User: How can a nanobody grip a site that mixes greasy side chains, charged helix residues and exposed backbone? The target is a DUF4180 domain-containing protein from Devosia ginsengisoli.

Target: MIVVPVSRLAPGFLDLSTRIAGEVFQKMEQYSRRLVIQGDIAVEVAASKALHDFVYETNRRGHHLFVPDHESLIARLG

Starting nanobody: DVQLQESGGGLVQAGGSLRLSCAASGSLLKADEVGWWRQAPGKEREFVARIGFLGIVELADSVKGRFTISIDSAENTLALQMNRLKPEDTAVYYCFARDGGNYWGQGTQVTVSS

Predicted starting complex, target first:
Amino acid sequence: MIVVPVSRLAPGFLDLSTRIAGEVFQKMEQYSRRLVIQGDIAVEVAASKALHDFVYETNRRGHHLFVPDHESLIARLG
Amino acid sequence: DVQLQESGGGLVQAGGSLRLSCAASGSLLKADEVGWWRQAPGKEREFVARIGFLGIVELADSVKGRFTISIDSAENTLALQMNRLKPEDTAVYYCFARDGGNYWGQGTQVTVSS
């Protein structure tokens, strides 16, 4: 499991049209690694339906995760 | 085999800005690492900025808060936005990519006058 703070990601990662997030998630699938993006992205999610839907489906599947903070990650992992 | 070509270097006064660009023949998004290194006269080439395998940005301490690295996926170019330039930033700047091997551009000169 790899936990990455949102603040350390390349500019445009949360803009799905850049394809940066898609490529990173695809690499994680190829290496059978679980990715967790940690940080508050509420502003970005509110501004983009595509990002909202992507984050929602990612969390619904529960393999890769978007979580707002470390405490939320711990609660999700149970 | 990746071909890299830098542009955007030049002469700028201290406190000014420059934007470097690097055009690539192979997909920058699929590379293991893409980044910028620099070399001042009489010094070893030093790390400036990278976007790694996971899309994680790393910056040298000396440029944090002043430089931003980004990929334009539509143009397949790597950019380095350099703000609040100092004379110490004077160097030849090299685009770098790791994708099965290590690939370097020819370099572009950046000169910051006091």

Expert: It must cover nonpolar surface while giving polar groups partners. All structures and binding outcomes here are computed, and none comes from an assay. With each chain numbered sequentially, the binder's CDR1 meets the target helix around Glu23, while CDR2 forms backbone hydrogen bonds with target Arg8 and Ala10. Each design is built on and compared with the incumbent, the best so far.

User: What does G55Y+I56Q do?

Expert: It is predicted to bind better and becomes the incumbent. Binder Tyr55 keeps glycine's backbone bond, adds packing against target Ala10, Phe13 and Ile20, and hydrogen-bonds to Pro11's backbone. That may outweigh binder position 56 losing its packing against target Val4 and Arg8, though the mutations are not separated.

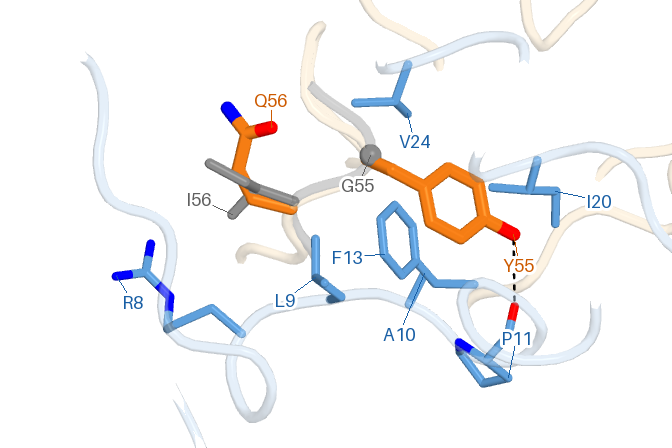
G55Y+I56Q near target Arg8, Ala10 and Ile20, with old side chains gray, new ones orange and target residues blue. The close-ups each come from a single predicted structure, whose polar contacts are dashed; the text follows the consensus of the predictions, so the two can differ.

User: And L29A+L54I?

Expert: Predicted affinity decreases sharply. Binder Leu29 rests against target Ile20 and Glu23 and bonds to Lys27, whereas alanine only grazes the helix. Binder Lys30's salt bridge to target Glu23 also disappears. Position 54 keeps its partners, so suspicion falls on the shortened residue 29.

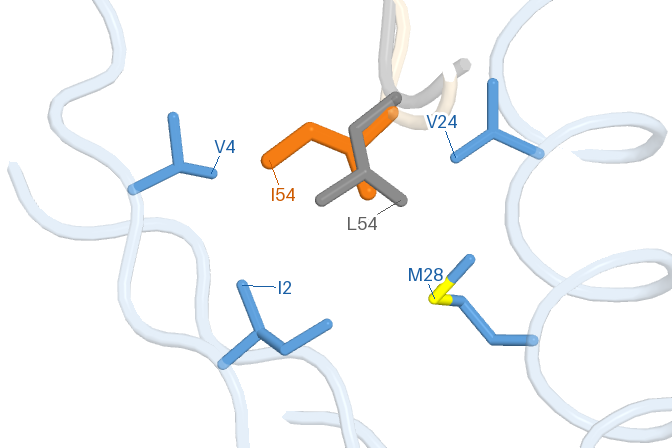
L54I beside target Ile2, Val4 and Met28.

User: What about Y55M?

Expert: It comes out ahead in the prediction and is carried forward. Methionine keeps the backbone bond and contact with target Ile20, trading tyrosine's other contacts for target Val24. A flexible nonpolar chain may fit this helix face better than a ring.

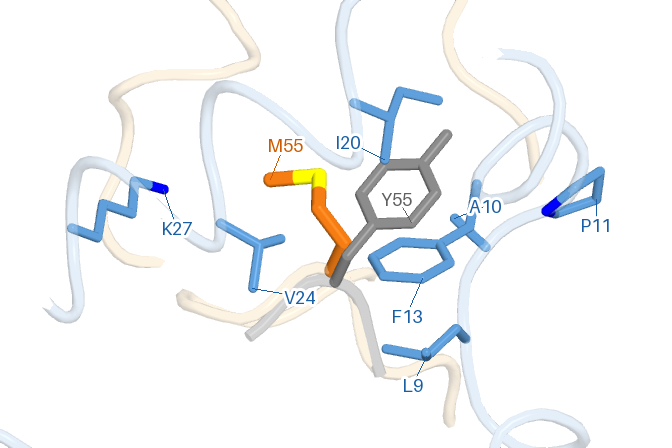
Y55M near target Ala10, Ile20 and Val24.

User: How does K30Y+M55W fare?

Expert: It is predicted to bind far worse, with no reliable placement on the target. It removes the charge pairing with target Glu23 and puts a bulky ring where methionine meets target Ile20 and Val24. Either change could be responsible.

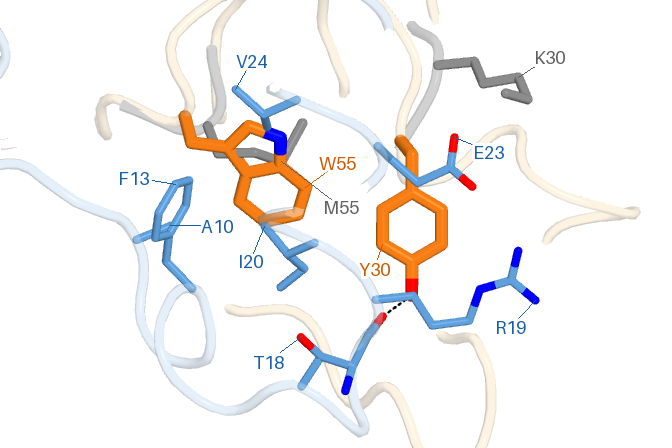
K30Y+M55W near target Ile20, Glu23 and Val24.

User: What happens with L29K?

Expert: Predicted affinity is much lower, and the binding geometry is uncertain. Binder Leu29 lies against target Arg19 and Glu23, probably using their hydrocarbon stems. Charged neighbours therefore need not call for a charged partner.

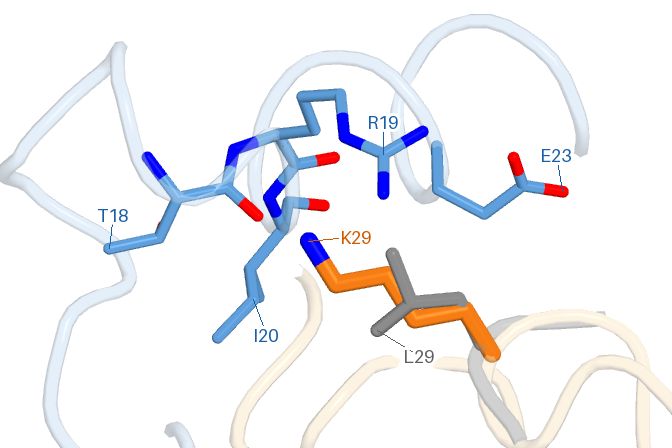
L29K overlaid on the incumbent's pose, beside target Arg19 and Glu23.

User: And M55Q+Q56V?

Expert: Predicted affinity is essentially unchanged, so the incumbent stays. Binder Gln55 reproduces methionine's contacts, while Val56 sits against target Arg8, which glutamine only brushes. Reach may matter more than polarity at 55, although the mutations could offset each other.

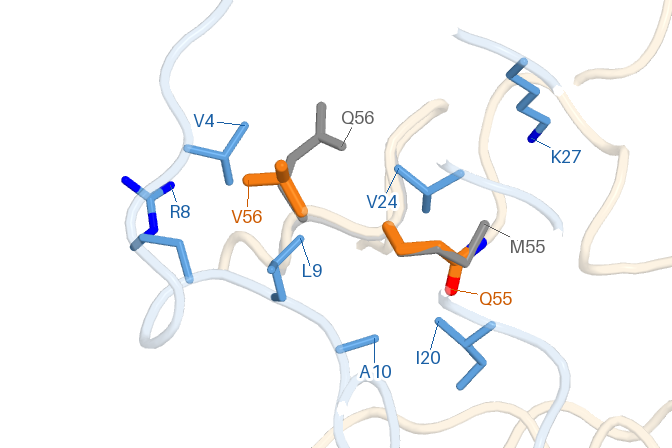
M55Q+Q56V near target Arg8, Ile20 and Val24.

User: What does L29W+V57W give?

Expert: This design falls far behind in the prediction, without a dependable pose. Binder Leu29 adjoins the target helix, and binder Val57 covers target Ala10 beside the paired backbones. Tryptophan may be too large for either spot.

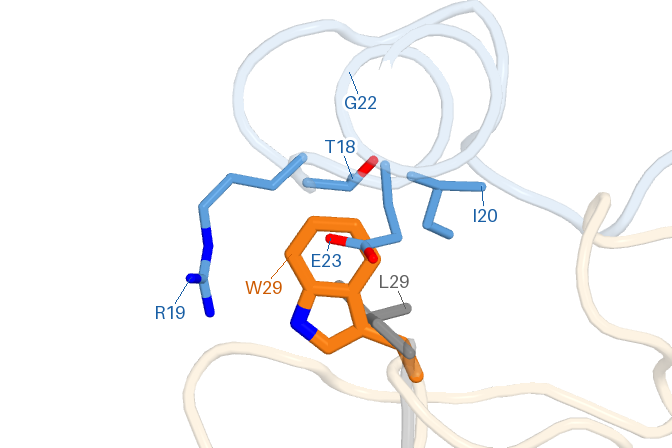
L29W overlaid on the incumbent's pose, near target Arg19, Ile20 and Glu23.

User: How about I51R+L54I?

Expert: It is predicted to impair binding severely, and new contacts cannot be assigned. Arginine puts a charge where binder Ile51 covers target Ala10, which is plausibly costly. The altered branching beside target Ile2 and Met28 may also contribute.

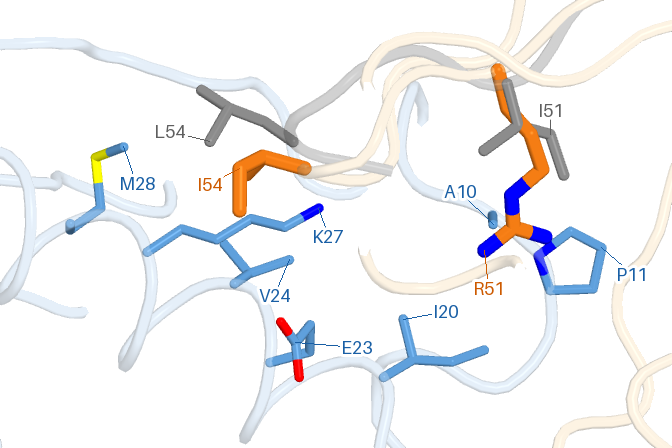
I51R+L54I overlaid on the incumbent's pose, near target Ala10, Val24 and Met28.

User: And I51N+V57H?

Expert: Predicted affinity drops steeply, and no convincing complex emerges. Both original binder side chains touch target Ala10, whose methyl group offers polar replacements no hydrogen bond. Losing that nonpolar cover is a likely cause.

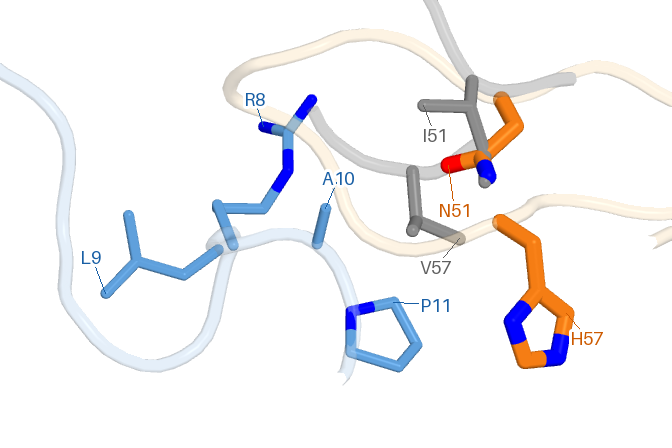
I51N+V57H beside target Arg8, Ala10 and Pro11.

User: What does L54Y do?

Expert: It is predicted to bind worse. Tyrosine retains leucine's contacts with target Ile2 and Met28, adds Leu35 and hydrogen-bonds to Arg33. However, contacts shift elsewhere, and binder Lys30 loses its salt bridge. Accommodating the ring may cost more than it gains.

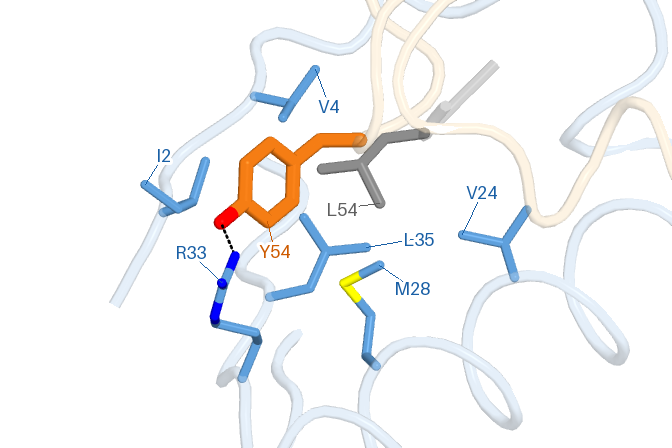
L54Y among target Ile2, Met28, Arg33 and Leu35.

User: What about F53L?

Expert: Predicted affinity is lower. Like phenylalanine, leucine touches target Lys27 and Tyr31 and bonds through its backbone to Lys27, so the contacts do not explain the loss.

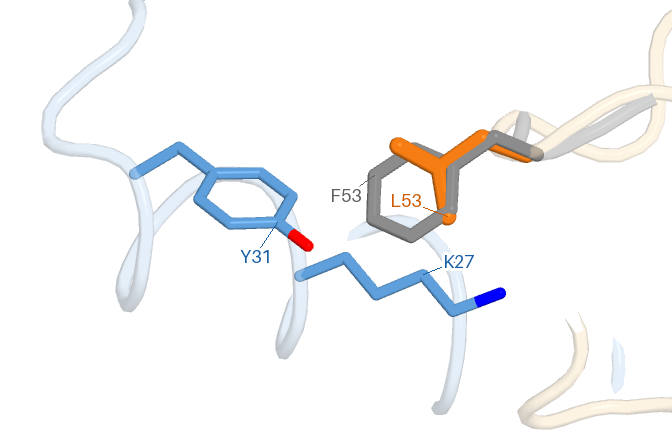
F53L beside target Lys27 and Tyr31.

User: And V57L?

Expert: It comes out far behind in the prediction. Leucine keeps the backbone bond to target Arg8 and extends its packing from Ala10 to Leu9 and Pro11. These contacts give no clear reason, though valine's beta branching may better support an extended backbone.

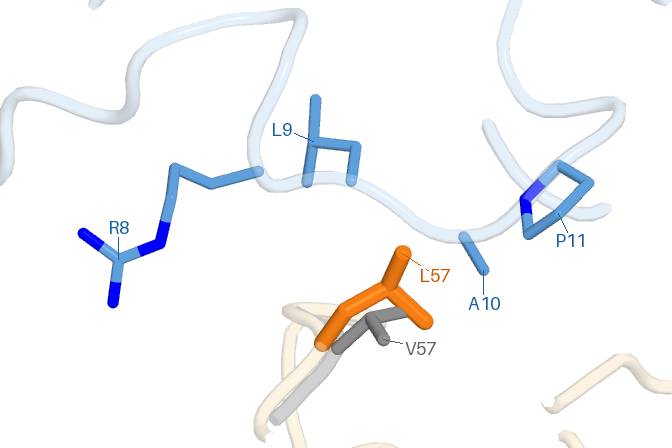
V57L beside target Arg8, Leu9, Ala10 and Pro11.

User: How does L29E+Q56D fare?

Expert: It is predicted to bind much worse, with no trustworthy pose. Replacing binder Leu29 with an acid beside target Glu23 could cause repulsion. The effect at binder position 56, previously just skimming target Arg8 and Leu9, cannot be separated.

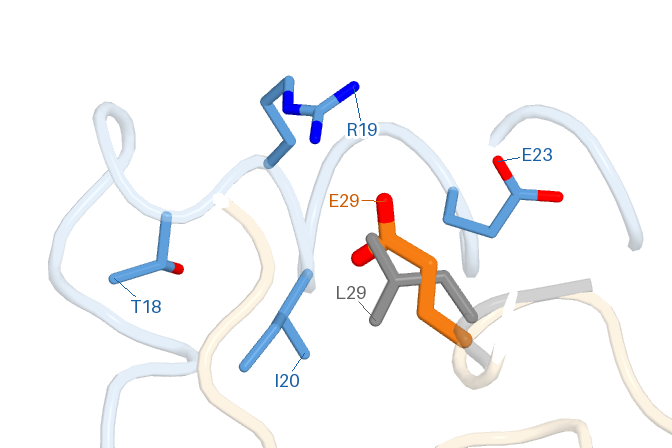
L29E overlaid on the incumbent's pose, near target Arg19 and Glu23.

User: What about K30Y alone?

Expert: Predicted affinity decreases greatly, and the pose is unresolved. Tyrosine cannot replace lysine's salt bridge to target Glu23, suggesting that this pair anchors CDR1. This mutation could by itself account for the K30Y+M55W result.

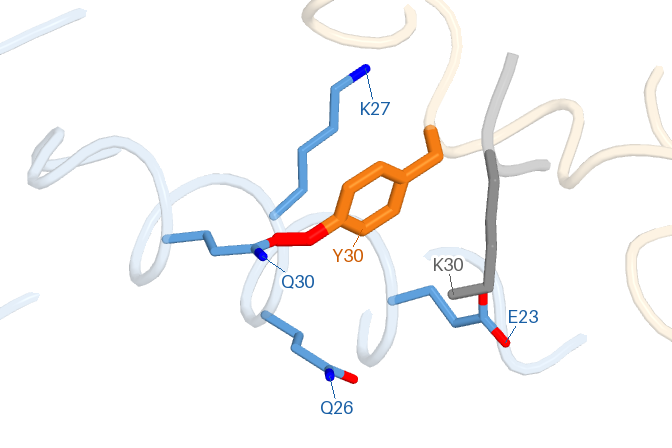
K30Y near target Glu23, Gln26 and Lys27.

User: And L29R+M55Y?

Expert: This design is predicted to bind far worse and cannot be placed reliably. Binder Tyr55 has a defined pose in an earlier design, so the likelier culprit is arginine replacing leucine beside the target's positive Arg19.

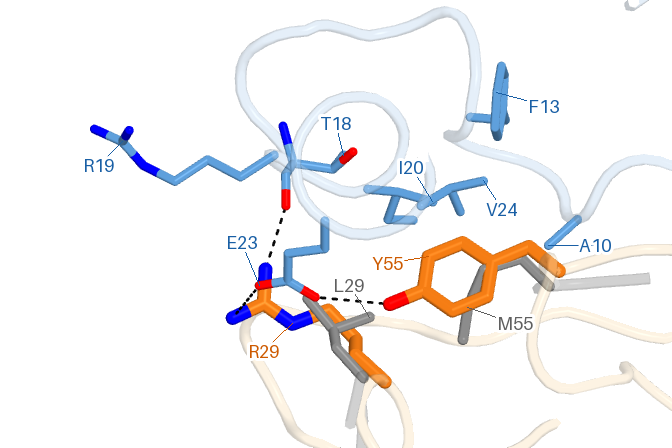
L29R+M55Y near target Arg19, Ile20 and Glu23.

User: What does G52D+L54I do?

Expert: It is predicted to improve binding and becomes the incumbent. Binder position 52 has no persistent target contact before or after. Binder Ile54 exchanges leucine's packing against target Ile2 and Met28 for light touches on those and Val4, Leu9 and Val24, while binder Gln56 gains contact with target Val4. The loop may settle differently, but neither mutation can take sole credit.

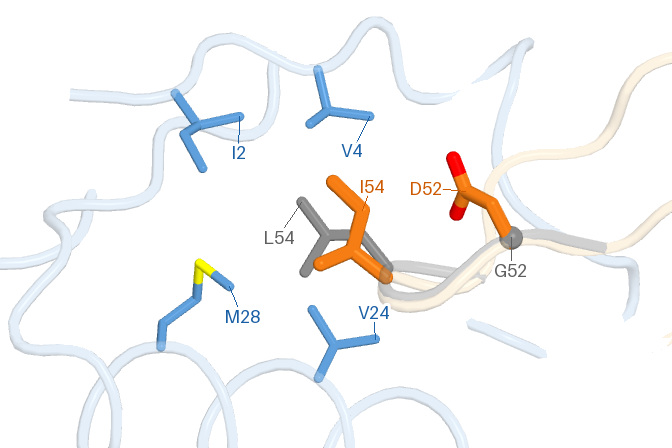
G52D+L54I with target Ile2, Val4, Val24 and Met28.

User: How about L29Y+F53I?

Expert: Predicted affinity is far lower, leaving no credible pose. In the incumbent, both binder positions hydrogen-bond through their backbones to target Lys27. Reshaping their side chains may disturb that arrangement.

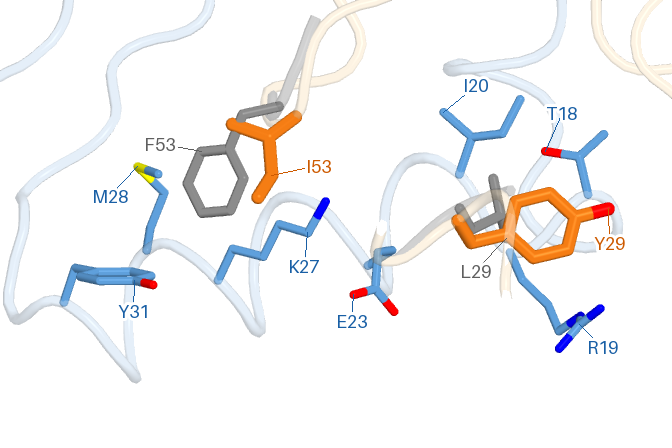
L29Y+F53I overlaid on the incumbent's pose, near target Glu23, Lys27 and Tyr31.

User: Which design is best overall?

Expert: The one carrying G52D+L54I+G55M+I56Q. It has a confidently modelled interface and is predicted to bind far better than the start.

Final sequence: DVQLQESGGGLVQAGGSLRLSCAASGSLLKADEVGWWRQAPGKEREFVARIDFIMQVELADSVKGRFTISIDSAENTLALQMNRLKPEDTAVYYCFARDGGNYWGQGTQVTVSS

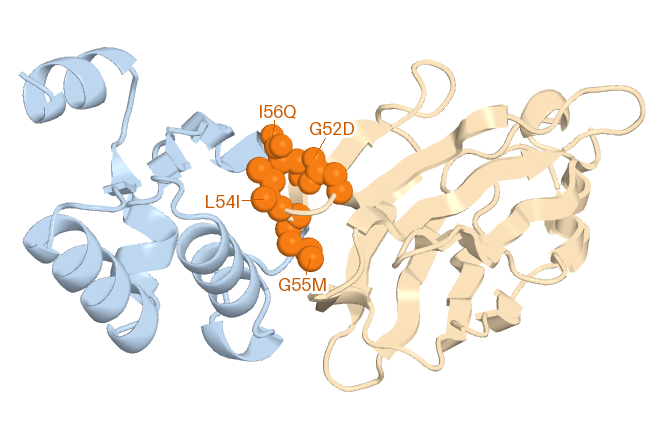
The final complex, with the target pale blue, the binder pale orange and side chains differing from the start as orange spheres.

User: What does this target want from a binder?

Expert: In CDR1, the predictions favor Leu29 against target Arg19 and Glu23, and positive Lys30 paired with that glutamate. In CDR2, they favor nonpolar Ile51 and Val57 over target Ala10, phenylalanine over leucine at 53, and a flexible chain such as Met55 reaching target Ile20 and Val24. Binder Asp52 and Ile54 are supported only as a pair, and Gln56, which ends up hydrogen-bonded to target Arg8, is never tested alone.

Backbone bonds underpin the modelled interface, linking binder 29 and 53 to target Lys27, 55 to Ala10, and 57 to Arg8. The predictions argue against replacing binder Leu29, losing the salt bridge, putting polar groups at 51, or enlarging 54 or 57, even when the larger residue makes more contacts.